# Nanobody variants against phosphocarrier protein HPr

The target was phosphocarrier protein HPr: MTEKTVEIKNKTGLHARPAALFVQAASKFSSQIWVEKENKKVNAKSIMGIMSLGVAQGNTVKLIADGSDEQEAIKALVDLIDSKFGEE

The starting nanobody, numbered sequentially along its chain: QVQLQESGGGLVQAGGSLRLSCAASGFTDSSGSMGWYRQAPGKEREFVAWIFNDGFTIYADSVKGRFTISRDNAKNTVYLQMNSLKPEDTAVYYCARDTVRRGDFYEYWGQGTQVTVSS

All structures and binding outcomes here were estimated by computation, and none was measured.

## CDR2, CDR3 and the surface around HPr's M48 and M51

Step 1 made the replacements F52I+F105Q in the nanobody. F52, in CDR2, had packed against HPr's A16, A20, I47 and M51, and F105, in CDR3, against its M51 and S52. The pair was worth a look, because it hardly moved predicted binding. I52 touched only target R17, and binder I58 lost target I47, while Q105 kept the old packing and hydrogen-bonded to the backbone of target M48 and S52. Gains and losses may have cancelled. The starting design remained the incumbent, the best so far and the base for the next step.

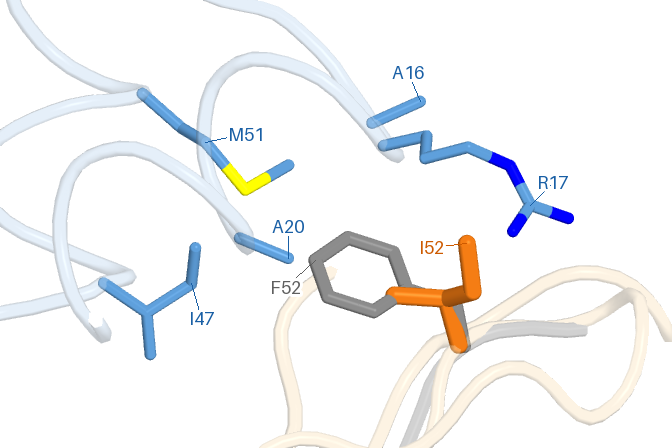
F52I beside target A16, R17, A20, I47 and M51, with the old side chain gray, the new one orange and target residues blue. Each close-up shows one of several predicted models, with close polar atoms joined by dashes; the text follows the consensus of the predictions, so the two can differ.

Step 2 tried W50R+A96L. W50 in CDR2 had rested on target I47 and M48, and A96 in CDR3 on M48. Here the replacements lowered predicted binding. No reliable pose emerged, but a charge against nonpolar side chains or crowding at position 96 could have been responsible.

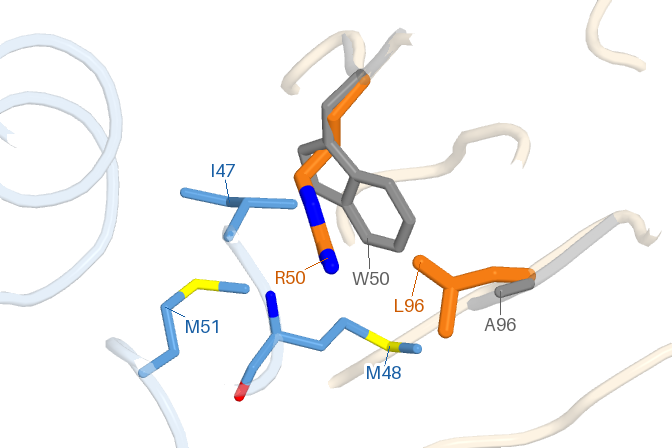
W50R+A96L, overlaid on the incumbent's pose, with target I47, M48 and M51.

Step 3 was S33W, at a CDR1 serine that had only grazed target M51. Set against the incumbent, it underperformed in the prediction. The tryptophan could not be placed with confidence; possibly there was too little room for its rings.

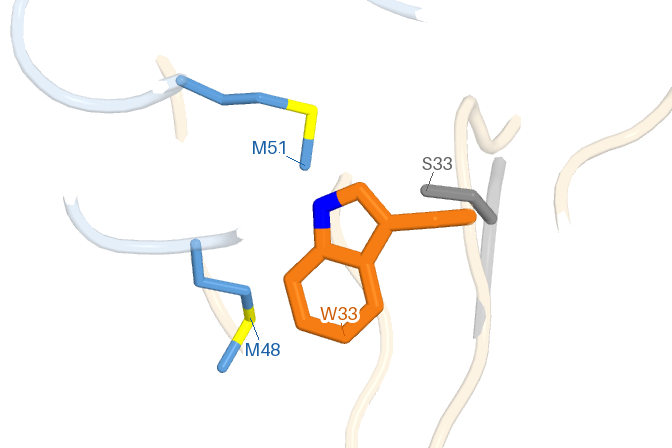
S33W, superimposed on the incumbent's pose, near target M48 and M51.

Step 4 combined I58L+F105N. I58 in CDR2 had touched target A20 and I47, while F105 had covered target M51 and S52. The model said the pair weakened the interface. The geometry was uncertain, though a short, polar asparagine would be expected to cover less of a methionine than a phenyl ring does.

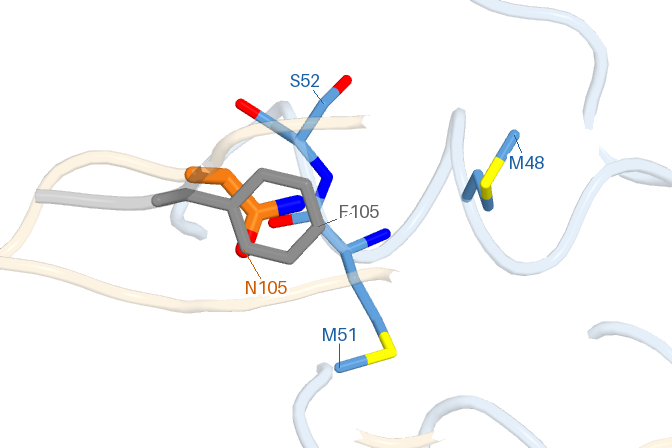
F105N with target M48, M51 and S52.

## CDR2 and the helix carrying HPr's R17

Step 5 introduced D54G+F56W. D54 had lightly brushed target R17, and F56 had lain against R17 and A20. This pair deserved a look, because it impaired predicted binding. No dependable structure showed why. Removing an acid near arginine, loosening the loop with glycine and enlarging the ring were all plausible costs.

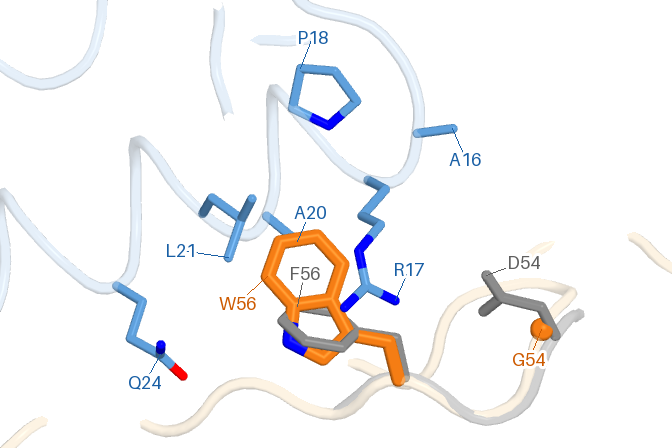
D54G+F56W, laid onto the incumbent's pose, with target residues including R17, A20 and L21.

Step 6 tested F52G+F56Y. F52 had spanned target A16, A20, I47 and M51, and F56 had met target R17 and A20. Here the replacements reduced computed binding, and the pose was unresolved. Deleting a whole ring may have left a gap, although the tyrosine's added hydroxyl could also have mattered.

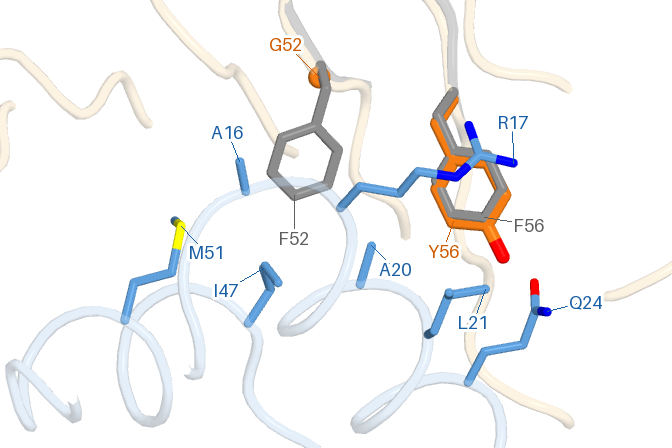
F52G+F56Y on the incumbent's pose, with target residues including A16, R17, A20, I47 and M51.

## CDR3 beside HPr's methionines

Step 7 made D98W+E107V in CDR3. D98 had scarcely reached target M51, and E107 had leaned on target M48. The variant ranked below the incumbent in predicted binding. Its contacts could not be trusted, so excess bulk at 98 could not be told apart from lost reach at 107.

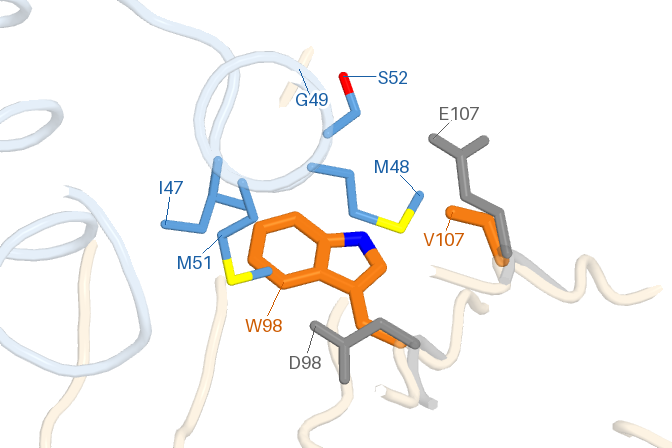
D98W+E107V, overlaid on the incumbent's pose, with target I47, M48, G49, M51 and S52.

Step 8 was D98L alone, replacing the same aspartate at the edge of target M51. The model said it strengthened the interface. L98 packed against both target M48 and M51, and binder F105 gained contact with target G54. An uncharged side chain of moderate size probably suited the methionines better than a carboxylate, which is costly to pull out of water. This variant became the incumbent.

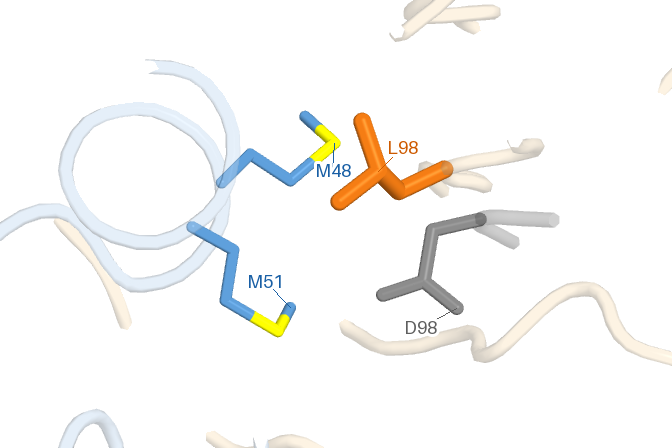
D98L with target M48 and M51.

Step 9 applied L98Q+T99V. L98 had sat against target M48 and M51, whereas T99 had made no consistent contact with HPr. The pair merited a look, because it improved predicted binding. Q98 kept both methionine contacts and added a hydrogen bond to the backbone of M48, though binder W50 lost a contact with target M51. Glutamine can pack with its methylene groups while its amide bonds to the backbone, which was a likely reason. V99 made no steady contact either, but an effect on loop shape could not be excluded. Both replacements were carried forward.

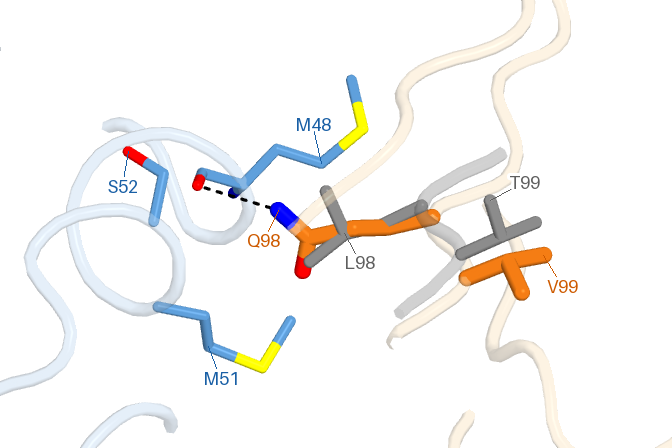
L98Q+T99V with target M48, M51 and S52.

## Side chains surrounding HPr's I47, M48 and M51

Step 10 tried F52M+E107F. F52 had contacted target A16, A20, I47 and M51, and E107 had touched target M48. Here the replacements lowered predicted binding sharply, leaving no credible pose. Both new side chains were hydrophobic, which suggested that nonpolar character alone was not enough for this patch.

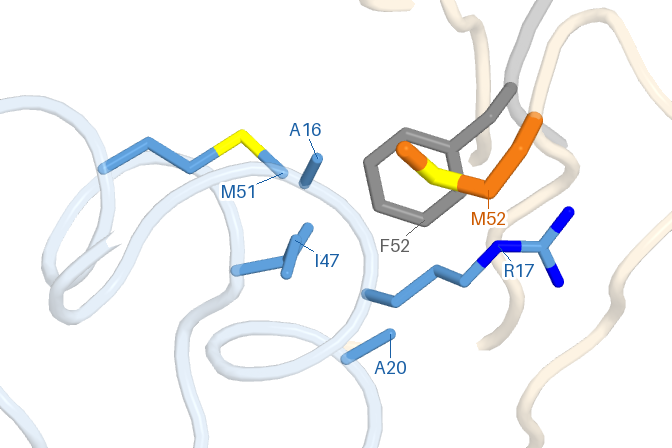
F52M with target A16, R17, A20, I47 and M51.

Step 11 paired Q98L+F105L. Q98 had hydrogen-bonded to target M48 and packed against it and M51, while F105 had covered target M51, S52 and G54. Against the incumbent, the variant fell far short in the prediction, and its placement was uncertain. Leucine could not make the hydrogen bond, but it had been accommodated at 98 before, so losing the ring at 105 probably added to the cost.

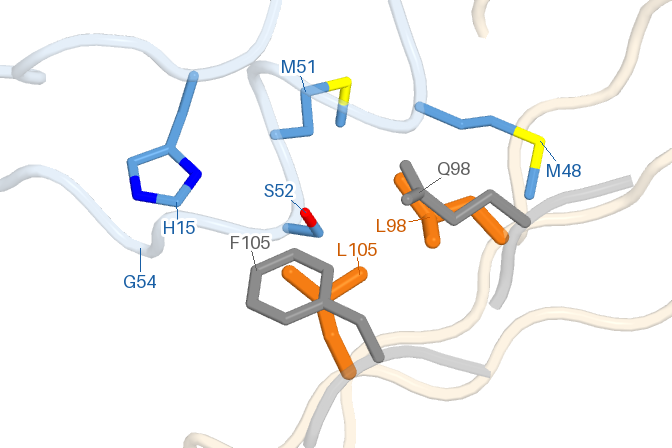
Q98L+F105L with target H15, M48, M51, S52 and G54.

Step 12 made I58L+Q98L. In the incumbent, I58 had touched target A20, V23 and I47, and Q98 had supplied its backbone bond and methionine packing. The model said the pair weakened the interface. Both leucines kept their predecessors' packing partners, and binder W50 regained target M51. However, the bond to target M48 disappeared, as did a backbone hydrogen bond between framework D61 and target S27. These missing polar links were a likely explanation.

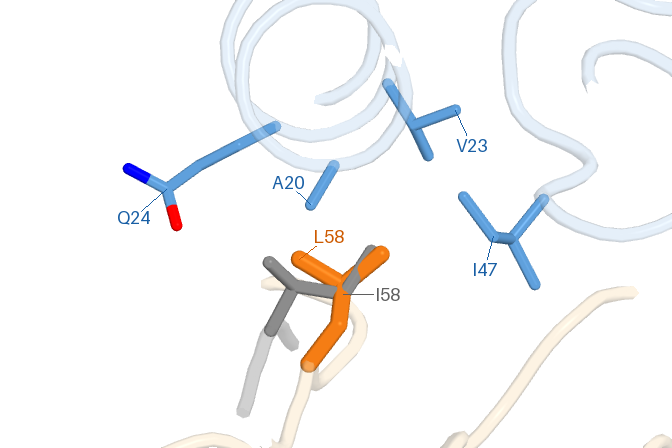
I58L with target A20, V23, Q24 and I47.

Step 13 tested F56W+A96F. F56 had rested on target R17 and A20, and A96 on target M48. The combination was notable because it severely impaired predicted binding. No trustworthy pose was found. Since alanine already reached the methionine, a phenyl ring may have crowded it, although F56W had also been part of an earlier loss.

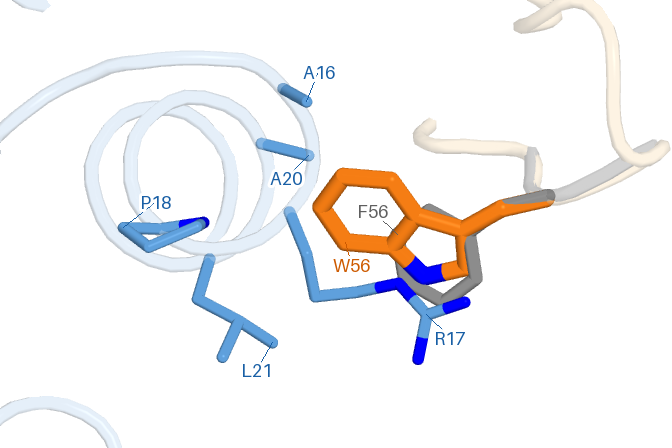
F56W, superimposed on the incumbent's pose, with target A16, R17, P18, A20 and L21.

Step 14 introduced F52R+F105Y. F52 had lain among target A16, A20, I47 and M51, and F105 over target M51, S52 and G54. Here computed binding dropped steeply, with no settled geometry. Arginine may have been unwelcome on a nonpolar surface near target R17, and the tyrosine's own effect remained unknown.

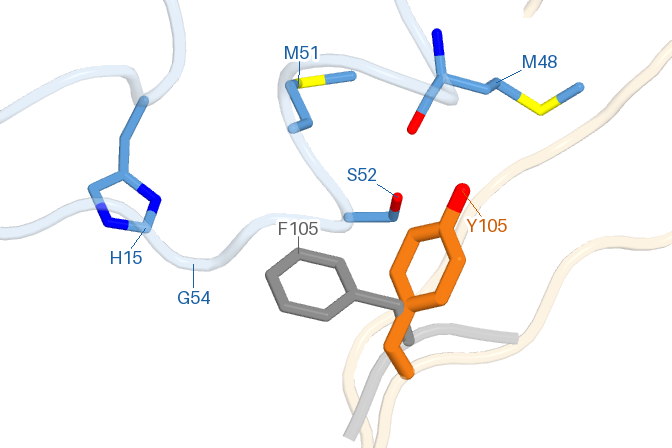
F105Y, laid onto the incumbent's pose, with target H15, M48, M51, S52 and G54.

Step 15 was Q98Y+E107R. Both old residues had packed against target M48, with Q98 also bonding to its backbone and touching target M51. The variant underperformed the incumbent by a wide predicted margin and could not be positioned reliably. Tyrosine probably could not reproduce glutamine's bonding geometry, and the charge reversal at 107 may have contributed.

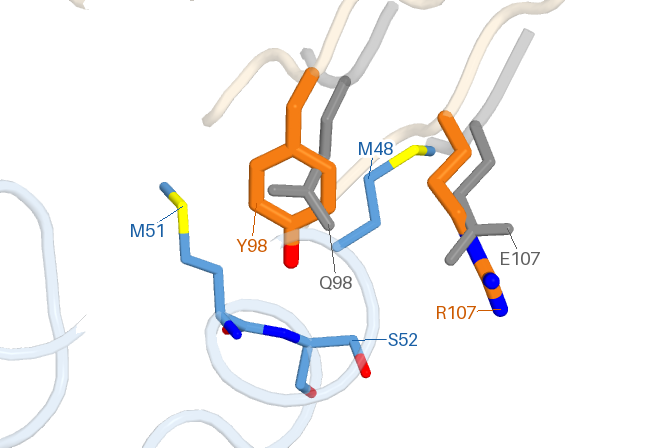
Q98Y+E107R with target M48, M51 and S52.

## The CDR1 and CDR2 side of the interface

Step 16 combined F52I+D54W. F52 had met target A16, A20, I47 and M51, and D54 by now formed a salt bridge with target R17. The model said the pair greatly weakened the interface, and it offered no firm pose. F52I had been tolerated in step 1, albeit in a different background, so suspicion fell mainly on trading the salt bridge for a bulky ring.

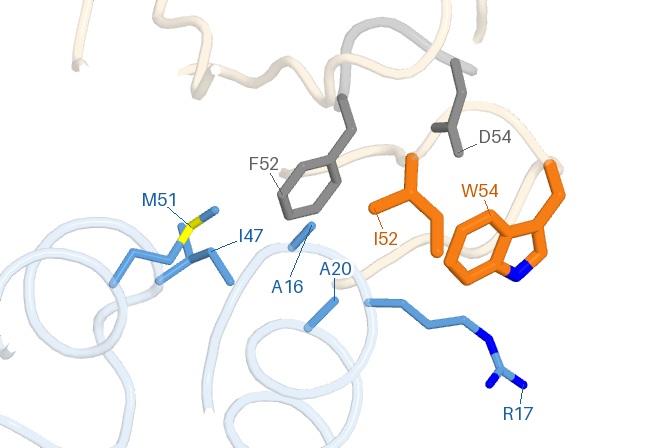
F52I+D54W with target A16, R17, A20, I47 and M51.

Step 17 tried S33F, at the serine that only just reached target M51. It was worth a look, because on its own it badly impaired predicted binding. The contacts were unclear, but together with S33W the result suggested that this position lacked space for an aromatic ring.

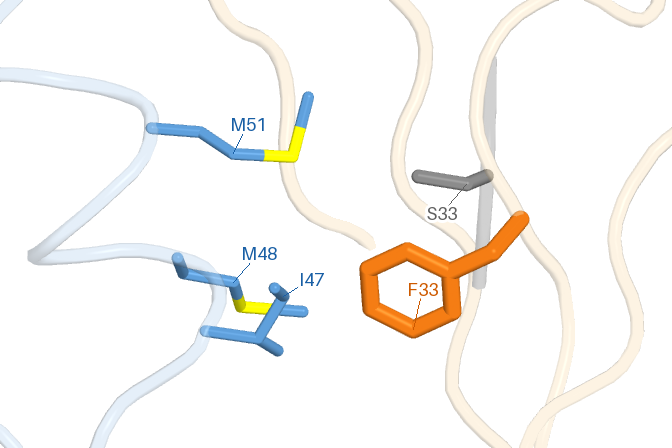
S33F with target I47, M48 and M51.

Step 18 made W50Y+F105H. W50 had packed against target I47 and M48, and F105 against target M51, S52 and G54. Here the replacements cut predicted binding heavily, and the arrangement was left in doubt. Both rings became smaller and more polar, so they may have covered the hydrophobic patch less well.

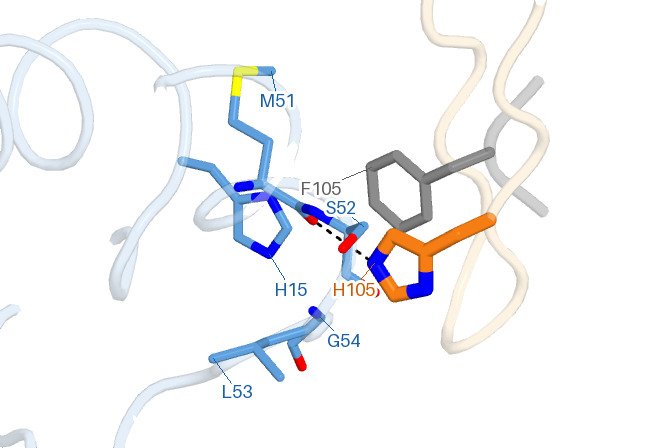
F105H with target H15, M51, S52, L53 and G54.

Step 19 tested F52L+Y59S in CDR2. F52 had touched target A16, A20, I47 and M51, while Y59 had only skimmed target Q24 and S27. Set against the incumbent, the variant outperformed it in the prediction. L52 packed against target A16 and R17, and S59 made a backbone hydrogen bond to target Q24. Binder Y37 gained packing on target I47 and binder F56 on target L21, while binder I58 lost I47. The smaller side chains may have let CDR2 settle differently along the helix, though neither was tested alone. Both were kept.

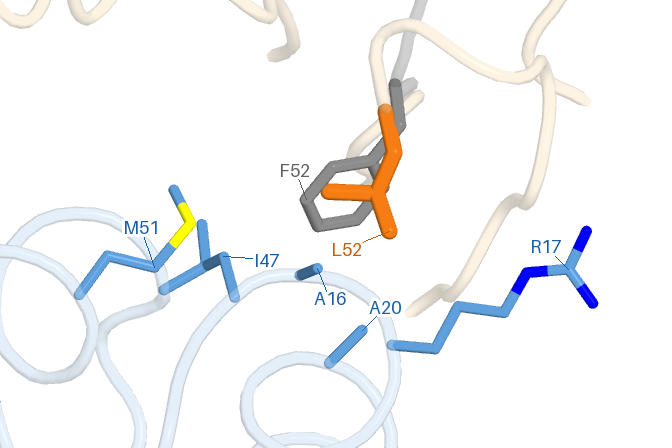
F52L with target A16, R17, A20, I47 and M51.

## The whole interface

The best design overall carried F52L+Y59S+D98Q+T99V. It ranked far above the start in predicted binding, and its interface was modelled with confidence.

Its sequence was: QVQLQESGGGLVQAGGSLRLSCAASGFTDSSGSMGWYRQAPGKEREFVAWILNDGFTISADSVKGRFTISRDNAKNTVYLQMNSLKPEDTAVYYCARQVVRRGDFYEYWGQGTQVTVSS

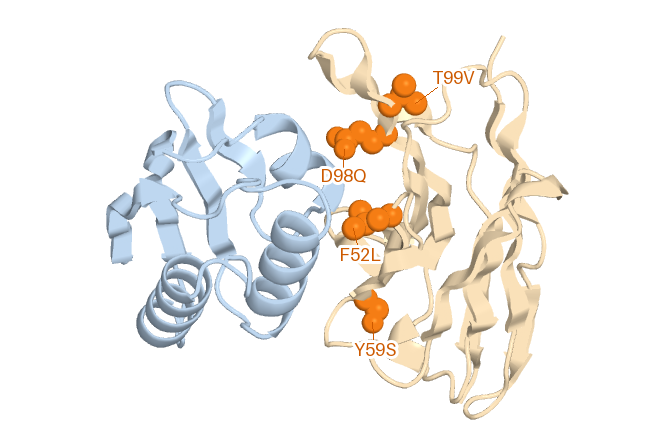
The final complex, with HPr pale blue, the nanobody pale orange and side chains that differ from the start as orange spheres.

The predictions favored a close-fitting, largely nonpolar cover over HPr's I47, M48 and M51. The binder supplied it with aromatics at Y37, F47, W50, F105 and W109, along with a small A96 and the long side chain of E107. Hydrogen bonds accompanied that packing, from Y37 to target S46 and the backbone of I47 and M48, and from Q98 to the backbone of target M48. Position 98 did best with a medium-sized, uncharged residue, especially glutamine alongside V99.

Along the helix from target R17 to K28, the favored binder had an acid at 54 for the salt bridge, hydrophobic packing from F56 and I58, and backbone hydrogen bonds at S59 and D61. Position 52 did not need a ring, since leucine served when paired with S59.

The predictions argued most directly against aromatics at binder position 33. Paired replacements also cautioned, less conclusively, against extra bulk at 56 or 96, aromatics at 98, arginine at 50 or 52, and giving up D54 or E107. F105 was best left in place, as only the variant with a backbone-bonding glutamine there held level.